Interviewer: What surface does the binder cover on this target, a LUD domain-containing protein from Gammaproteobacteria?

Designer: It covers a largely hydrophobic strand, the loops around it, and neighbouring helices that present arginines among nonpolar side chains. The binder is a nanobody. All structures and changes in binding here are predictions, not measurements.

Interviewer: The target sequence is: MSARNNILSRLRAGKANQQVASSRAELPPLARLPEAQRKARFMELMTASHADIVECTDANWQQVLQNLLAERGVRHLLMGDSDANRELQAALDAGLPALEIRLYQSAMQAPQDQSPVRGELFTNTDAGFSRAIAALAETGSLVVCTGPEEPRTVSLVPPLSIVLVREADLLSGVTELMTSRPWNPDQFGASGMPTNLLLISGPSKTADIQQTLAYGAHGPKELVVLWIGD

The starting nanobody is: QVQLQESGGGLVQAGGSLRLSCAVSGIVSSIIQTYWYRQAPGKQRELVAIIFRQGLIMYADSAKGRFTISRDNTKNTVYLQMDNLKPEDTAVYYCNAQDVFDDYWGQGTQVTVSS

In silico complex, binder last:
């Protein structure tokens, strides 16, 4: 009972990765990258997957984003509809008046009710901007917690995906992600679970794509990581 | 459209095993990840396991070491192998799949573990 009861508390509240039953206390530790090596490993794997990494600071990342959008000729930008993105929209509108921004909120309706909007997203969007909650060094992956304000559509449909992540949110891997984060219903919707995670490991033409019909639905042609350093 | 059908539930004694199946039909190439959940009476629905399209797997702590999620792409089926079952594993088990836009749910399959 007690070891089993940890699952809900760990997924709904802060947890320690040391939640190990007594019979498991002597398991050999999993090999993990030392913290000092994680950034280099992440950058190596992302670059090997043909993602572009642009390092920036907390103070300048919005200007770096504006410069990137202008350099790439982005006219139609897709973002989730959140308070943070409404503030970003105001800054982007001021700096890039020709930019057209769509704040998109996913709907929980049947797919056929939204077919015209979905068709337009595939044909009239140049880039998407997403915010990752973590980067995973061991797999070279970005983690987006998706939901109504951060729809997975934003990082999967546009041909250019731009993902913001903080160096402070760099983790060794999946195990640390699952054990070091408070998972609760208020943060992750009605399920209260990390059911809304999307892993982004590179542009859509990576070798891990198995289906030809998945090109447009399984990732962007280009990925740019905006990396906010310490 | 994507449809999900769970199967493989039933009554089993503590210490036993069951294998749940989630058969996925329709436009299956659009699926980016698949989840197993469970819900015991009077409790919130909880994650059991996730399998992503890229092959990465995540387990809840209660499932780790006892349950195994897997996928057979030729049958468009995701499995949950449940070993060393305990009475606290008694729940309705649900399959959830996600594509770019939508979430899809099966109807659930009952697992009952008796002492």
């Amino acid at each position: 009972m007690s070891a089993r009861n940890n699952i809900l508390s760990r997924l709904r509240a802060g947890k320690a990765n040391q939640q190990v039953a007594s019979s498991r206390a002597e398991l050999p530790p999993l090999a993990r990258l030392p913290e000092a090596q994680r950034k280099a490993r992440f950058m190596e794997l992302m670059t090997a997957s043909h993602a572009d990494i642009v390092e920036c600071t907390d103070a300048n990342w919005q200007q770096v984003l504006q410069n990137l959008l202008a350099e790439r000729g982005v006219r139609h930008l897709l973002m989730g509809d959140s308070d943070a993105n409404r503030e970003l929209q105001a800054a982007l509108d001021a700096g890039l008046p020709a930019l057209e921004i769509r704040l998109y909120q996913s709907a929980m309706q049947a797919p056929q009710d939204q077919s015209p909007v979905r068709g337009e997203l595939f044909t009239n969007t140049d880039a998407g901007f997403s915010r990752a909650i973590a980067a995973l060094a061991e797999t070279g992956s970005l983690v987006v917690c998706t939901g109504p304000e951060e729809p997975r559509t934003v990082s999967l449909v546009p041909p250019l995906s731009i993902v913001l992540v903080r160096e402070a949110d760099l983790l060794s891997g999946v195990t640390e992600l699952m054990t070091s984060r408070p998972w609760n219903p208020d943060q992750f919707g009605a399920s209260g679970m990390p059911t809304n995670l999307l892993l982004i490991s590179g542009p859509s033409k990576t070798a891990d794509i198995q289906q030809t019909l998945a090109y447009g639905a399984h990732g962007p042609k280009e990925l740019v990581v905006l990396w906010i350093g310490d | 459209q994507v449809q999900l059908q769970e199967s493989g539930g039933g009554l089993v004694q503590a210490g036993g095993s069951l294998r749940l199946s989630c058969a996925v039909s329709g436009i299956v190439s659009s699926i980016i990840q698949t989840y197993w959940y469970r819900q015991a009476p009077g409790k919130q629905r909880e994650l059991v396991a996730i399998i992503f399209r890229q092959g990465l797997i995540m387990y809840a702590d209660s499932a780790k070491g006892r349950f195994t999620i897997s996928r057979d792409n030729t049958k468009n089926t995701v499995y949950l192998q449940m070993d060393n079952l305990k009475p606290e594993d008694t729940a309705v088990y649900y399959c959830n799949a996600q594509d770019v836009f939508d979430d899809y749910w099966g109807q659930g399959t009952q697992v009952t573990v008796s002492s």

Numbering runs sequentially along each chain, with no antibody scheme. How do the two meet?

Designer: The binder's CDR1 and CDR2 loops meet the target strand around Leu197 and Leu199, while CDR3 reaches the target's Arg118, Phe122 and Arg152. Each candidate makes swaps in the current lead, the best binder so far, and is compared with it.

Interviewer: For Ser29→Thr, which way does binding move?

Designer: It is predicted to stay about level, so the starting design remains the lead. This CDR1 serine only grazes the target's Gln211, and threonine grazes Gln210 instead. The pose shifts and the binder's Ile50 picks up the target's Met193, with no evident net benefit.

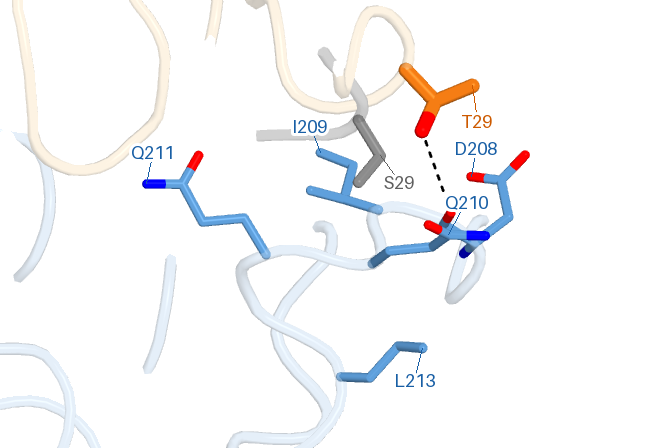
Ser29→Thr near the target's Gln210 and Gln211, with the old side chain gray, the new one orange and target residues blue. Only one of the repeated predictions is pictured each time, with dashes for its possible hydrogen bonds; only those that persist from model to model count as bonds in the text.

Interviewer: Is the binder improved by Leu56→Ile + Met58→Ile?

Designer: It appears so in the prediction, and this becomes the current lead. In CDR2, Ile56 keeps leucine's contact with the target's Leu199 and adds Thr139. Ile58 holds the target's Val174 and Met178 but gives up Leu197. The stiffer, beta-branched side chains may fit this nonpolar patch better in the shifted pose, though neither swap can be credited alone.

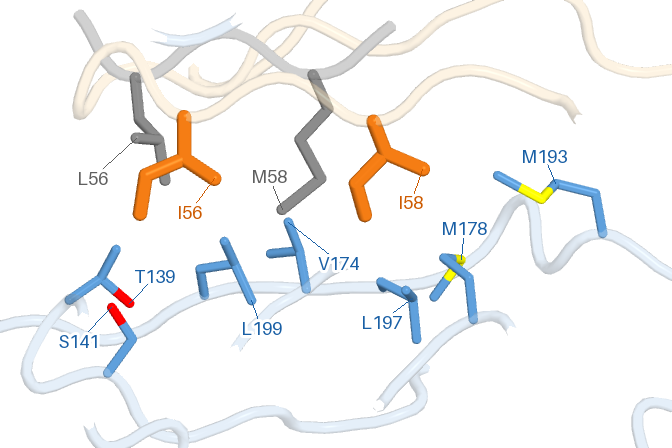
Leu56→Ile + Met58→Ile with the target's Thr139, Val174, Met178, Leu197 and Leu199.

Interviewer: Your verdict on Ile32→Lys: tighter, looser or the same?

Designer: Much looser, by prediction. Ile32 in CDR1 lightly touches the target's Arg152, Leu156 and Leu198, and with lysine no reliable pose emerges. A positive charge may be unwelcome between two leucines and an arginine.

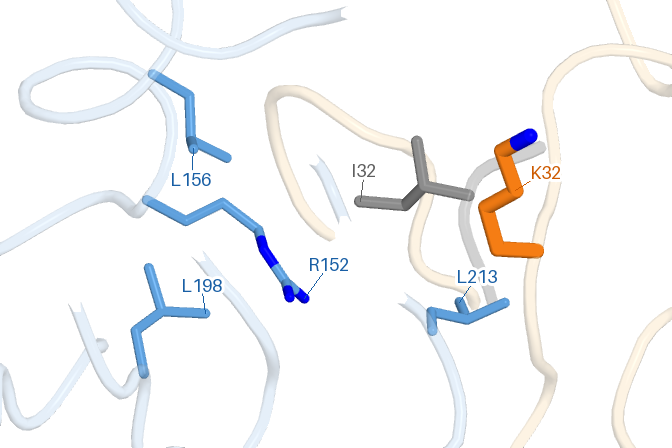
Ile32→Lys beside the target's Arg152, Leu156 and Leu198.

Interviewer: What would you expect from Phe101→Asp?

Designer: Expect far weaker binding. This CDR3 ring rests against the target's Arg118, Phe122 and Thr153, and the aspartate candidate has no dependable placement. A small carboxylate could in principle pair with arginine, but it probably cannot replace that broad nonpolar surface.

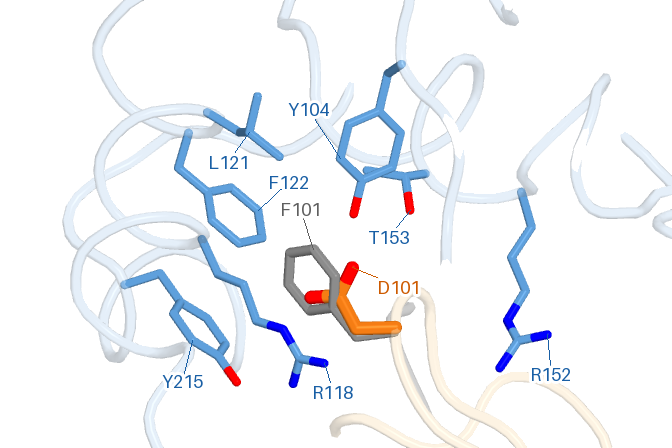
Phe101→Asp, overlaid on the earlier pose, with the target's Arg118, Phe122 and Thr153.

Interviewer: Is Phe52→Tyr + Arg53→Lys harmful or helpful to the complex?

Designer: Very harmful, the prediction says. In the lead's CDR2, Phe52 lies on the target's Leu197 and Leu199, and Arg53 forms a salt bridge with its Asp208. The candidate cannot be docked with confidence. Tyrosine's hydroxyl might sit badly among leucines, but the two swaps can't be separated here.

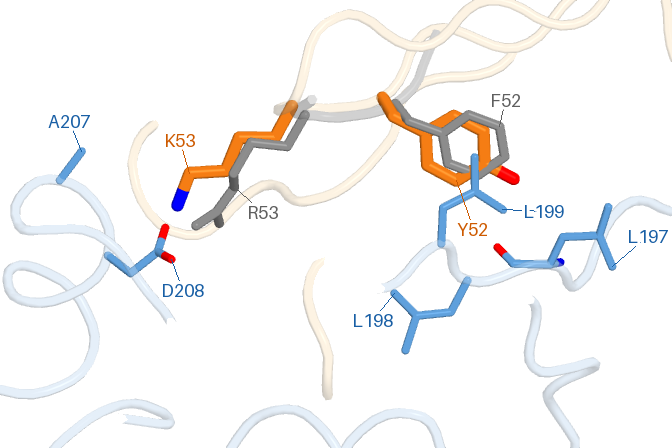
Phe52→Tyr + Arg53→Lys, overlaid on the earlier pose, with the target's Leu197, Leu199 and Asp208.

Interviewer: How would you characterise Gln54→Leu?

Designer: Predicted binding is impaired. Gln54 in CDR2 hydrogen-bonds to the backbone of the target's Leu199, whereas leucine only brushes Ser201 in a shifted pose. Even a hydrophobic strand has polar backbone groups, and leucine's side chain cannot pair with them, which likely explains the loss.

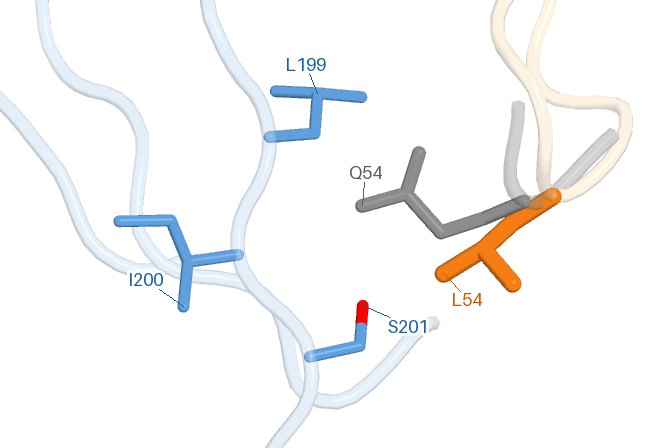
Gln54→Leu next to the target's Leu199, Ile200 and Ser201.

Interviewer: In which direction does Ser30→Arg + Ile32→Gln take binding?

Designer: Predicted binding deteriorates sharply, with no trustworthy pose. Ser30 in CDR1 has no lasting target contact, and Ile32 only its light ones. A second polar replacement at 32 hints that this spot prefers a nonpolar residue, although the bulky arginine could also be responsible.

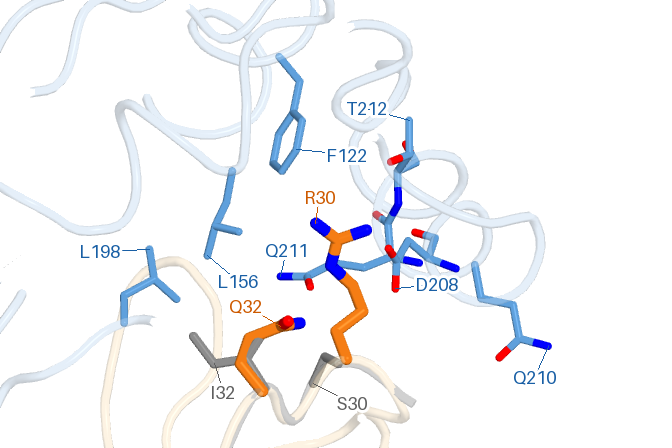
Ser30→Arg + Ile32→Gln, overlaid on the earlier pose, with the target's Leu156, Leu198, Asp208 and Thr212.

Interviewer: Does Arg53→Ile improve the binder?

Designer: The prediction says it does, so it joins Ile56 and Ile58 in the current lead. The salt bridge to the target's Asp208 disappears, isoleucine hardly reaches that residue, and the pose shifts. The contacts don't explain the gain, but they suggest the salt bridge is dispensable.

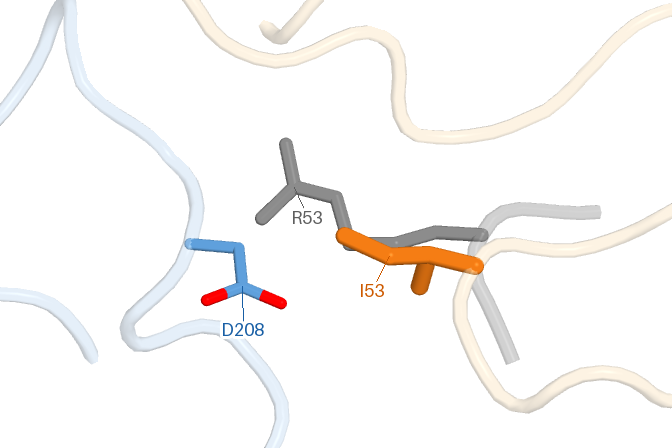
Arg53→Ile beside the target's Asp208.

Interviewer: Tighter, looser or the same with Ile58→Val + Val100→Phe?

Designer: Looser, as modelled. Val58 keeps the target's Val174 and Met178. In CDR3, Val100 packs against the target's Thr153 and Leu156 and makes a backbone hydrogen bond to Arg152. Phenylalanine retains only Leu156 and reaches Ala217, His218 and Gly219 instead. As the pose shifts, the binder's Ile56 and Phe101 gain contacts, but its Phe52 leaves the target's Leu197. The larger ring may displace the loop, though the smaller residue at 58 could contribute.

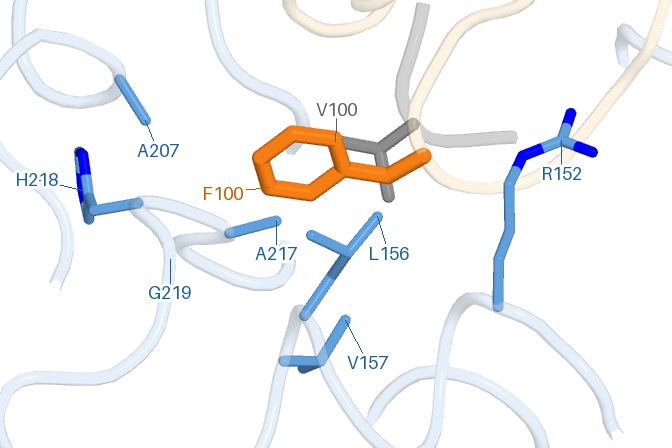
Val100→Phe with the target's Arg152, Leu156, Ala217, His218 and Gly219.

Interviewer: What should we expect of Phe52→Pro + Phe101→Asn?

Designer: Expect a large drop in binding. Proline loses both target leucines, and asparagine keeps only the target's Arg118. The binder moves, so its Tyr35 no longer packs against the target's Thr195 and its Gln54 lets go of Leu199. New CDR1 contacts with the target's Thr212 and Leu198 apparently cannot compensate.

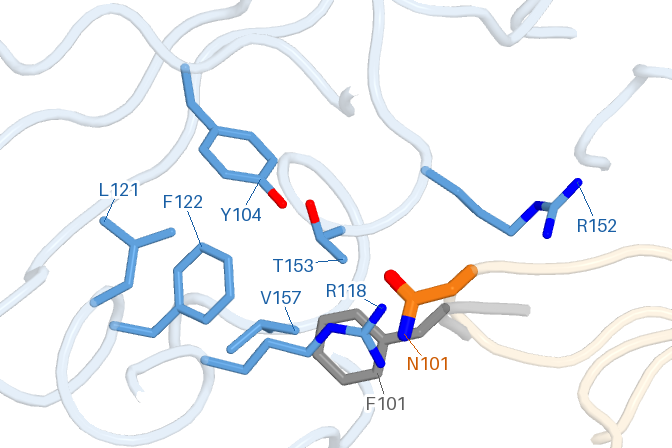
Phe101→Asn with the target's Arg118, Phe122 and Thr153.

Interviewer: Does Phe52→Val alone help or harm?

Designer: It is predicted to do great harm. Valine is nonpolar but seems too short to reach the target's Leu197 and Leu199. In the shifted pose, the binder's Gln54 also loses the target's Leu199, and its Ile56 loses Thr139. I infer that the ring helps seat the rest of CDR2.

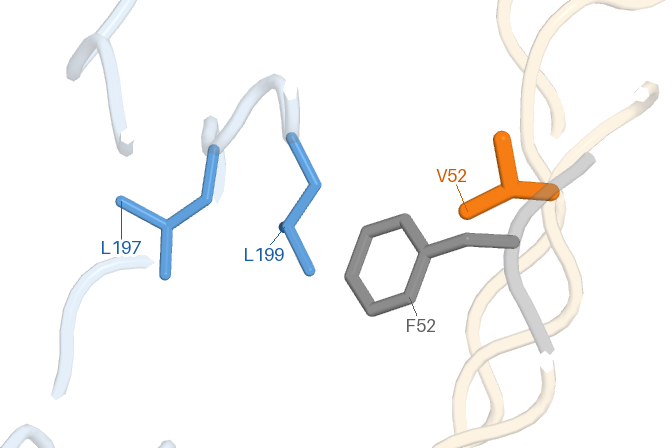
Phe52→Val opposite the target's Leu197 and Leu199.

Interviewer: Characterise the outcome of Asp99→Gly + Phe101→Tyr.

Designer: Binding is impaired in the prediction. Gly99 preserves the backbone hydrogen bond to the target's Arg152. Tyr101 keeps the target's Phe122 and Thr153 but trades Arg118 for Val157 as the pose shifts. Glycine may loosen CDR3, or the hydroxyl may reposition the ring.

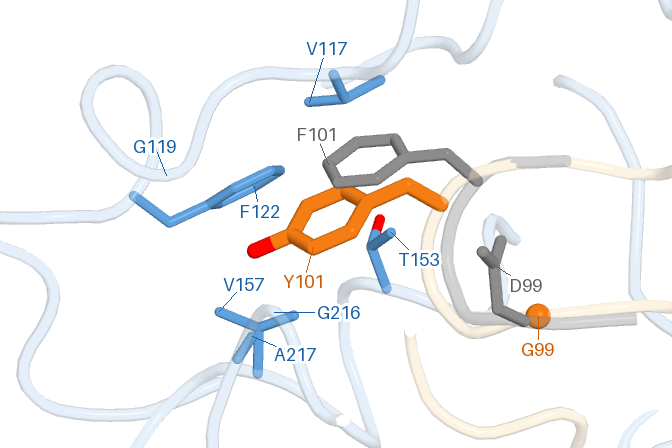
Asp99→Gly + Phe101→Tyr with the target's Phe122, Thr153 and Val157.

Interviewer: Which way does binding go with Ser30→Val + Phe101→Asn?

Designer: Steeply downward, by prediction. Ser30 just skims the target's Asp208, while valine packs against Ile209 and Thr212 and makes a backbone hydrogen bond to the latter. Asn101 keeps the target's Arg118 and Thr153 but loses Phe122. With the shift in pose, the binder's Val100 gains the target's Leu213, and its Gln54 drops a hydrogen bond to Ser201. The missing ring is the likelier cause, given the aspartate result.

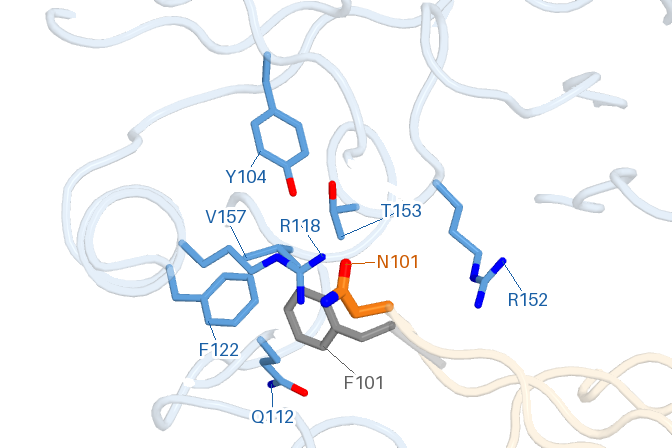
Phe101→Asn among the target's Arg118, Phe122, Arg152 and Thr153.

Interviewer: Is Gln33→Met + Ile56→Leu an improvement?

Designer: It appears not: predicted binding is far worse, and no convincing pose forms. Gln33 in CDR1 hydrogen-bonds to the backbone of the target's Leu197, which methionine's side chain is poorly equipped to do. Ile56 covers the target's Thr139 and Leu199. The starting design accommodates Leu56, so I suspect the swap at 33, without being able to isolate it.

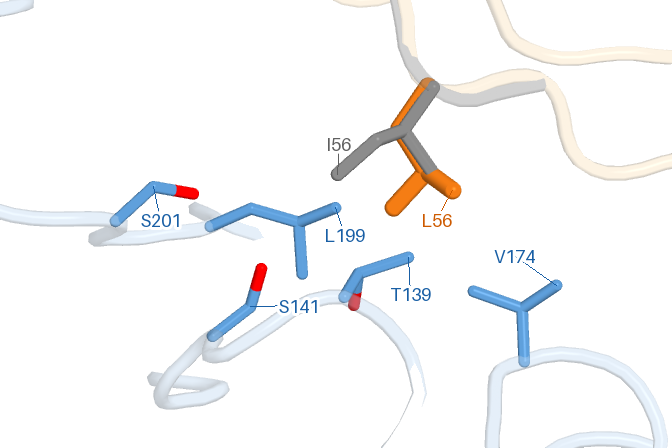
Ile56→Leu, overlaid on the earlier pose, with the target's Thr139, Val174 and Leu199.

Interviewer: And your verdict on Phe101→Tyr + Asp102→Gly?

Designer: Predicted to be much looser. Although the pose shifts, tyrosine keeps phenylalanine's target partners, Arg118, Phe122 and Thr153. Gly102 retains the backbone hydrogen bond to the target's Arg152 but loses aspartate's salt bridge to Arg118. That lost charge pair plausibly matters, though tyrosine is never tried alone.

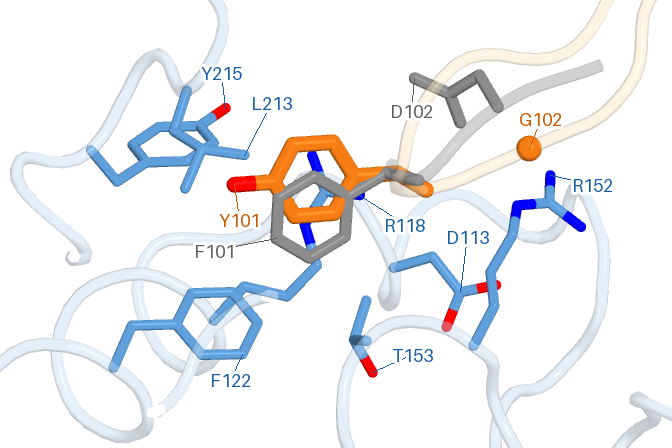
Phe101→Tyr + Asp102→Gly with the target's Arg118, Phe122, Arg152 and Thr153.

Interviewer: Which design comes out best overall?

Designer: The one carrying Arg53→Ile + Leu56→Ile + Met58→Ile, all in CDR2. It is predicted to bind far better than the start, with a confidently modelled interface.

Its sequence is: QVQLQESGGGLVQAGGSLRLSCAVSGIVSSIIQTYWYRQAPGKQRELVAIIFIQGIIIYADSAKGRFTISRDNTKNTVYLQMDNLKPEDTAVYYCNAQDVFDDYWGQGTQVTVSS

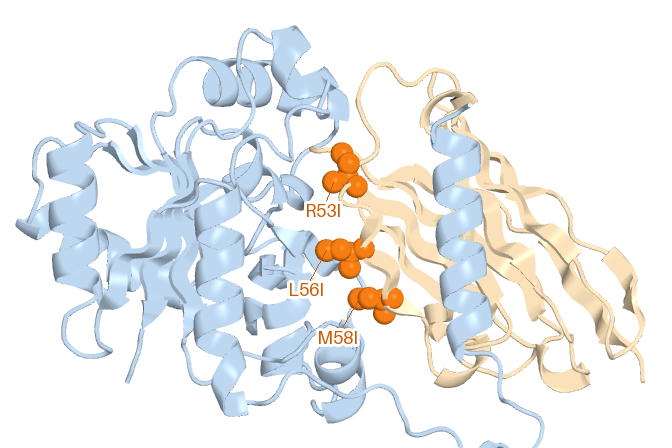
The whole final complex, with the target pale blue, the binder pale orange and the side chains that differ from the start as orange spheres.

Interviewer: So what does this target want from a binder?

Designer: The predictions favor phenylalanine at two binder positions: 52, over the target's Leu197 and Leu199, and 101, against its Arg118, Phe122 and Thr153. Along the target's strand and adjoining loop, they favor polar partners for the backbone, supplied by the binder's Gln33, Gln54, Tyr35 and Tyr37. Isoleucines at 56 and 58 suit the nearby nonpolar patch, and isoleucine is preferred to arginine at 53.

In CDR3, they favor keeping Gln98 and the loop backbone bonded to the target's Arg152, a compact valine at 100, and the acidic Asp102 and Asp103 paired with the target's Arg118 and Arg152 respectively.

They argue against shrinking either ring, putting a charge at 32, or making Gln54 nonpolar. With less certainty, since those swaps come in pairs, they also argue against methionine at 33, bulk at 100 and glycines in CDR3. New contacts at the edge do not appear to repay the loss of these central ones.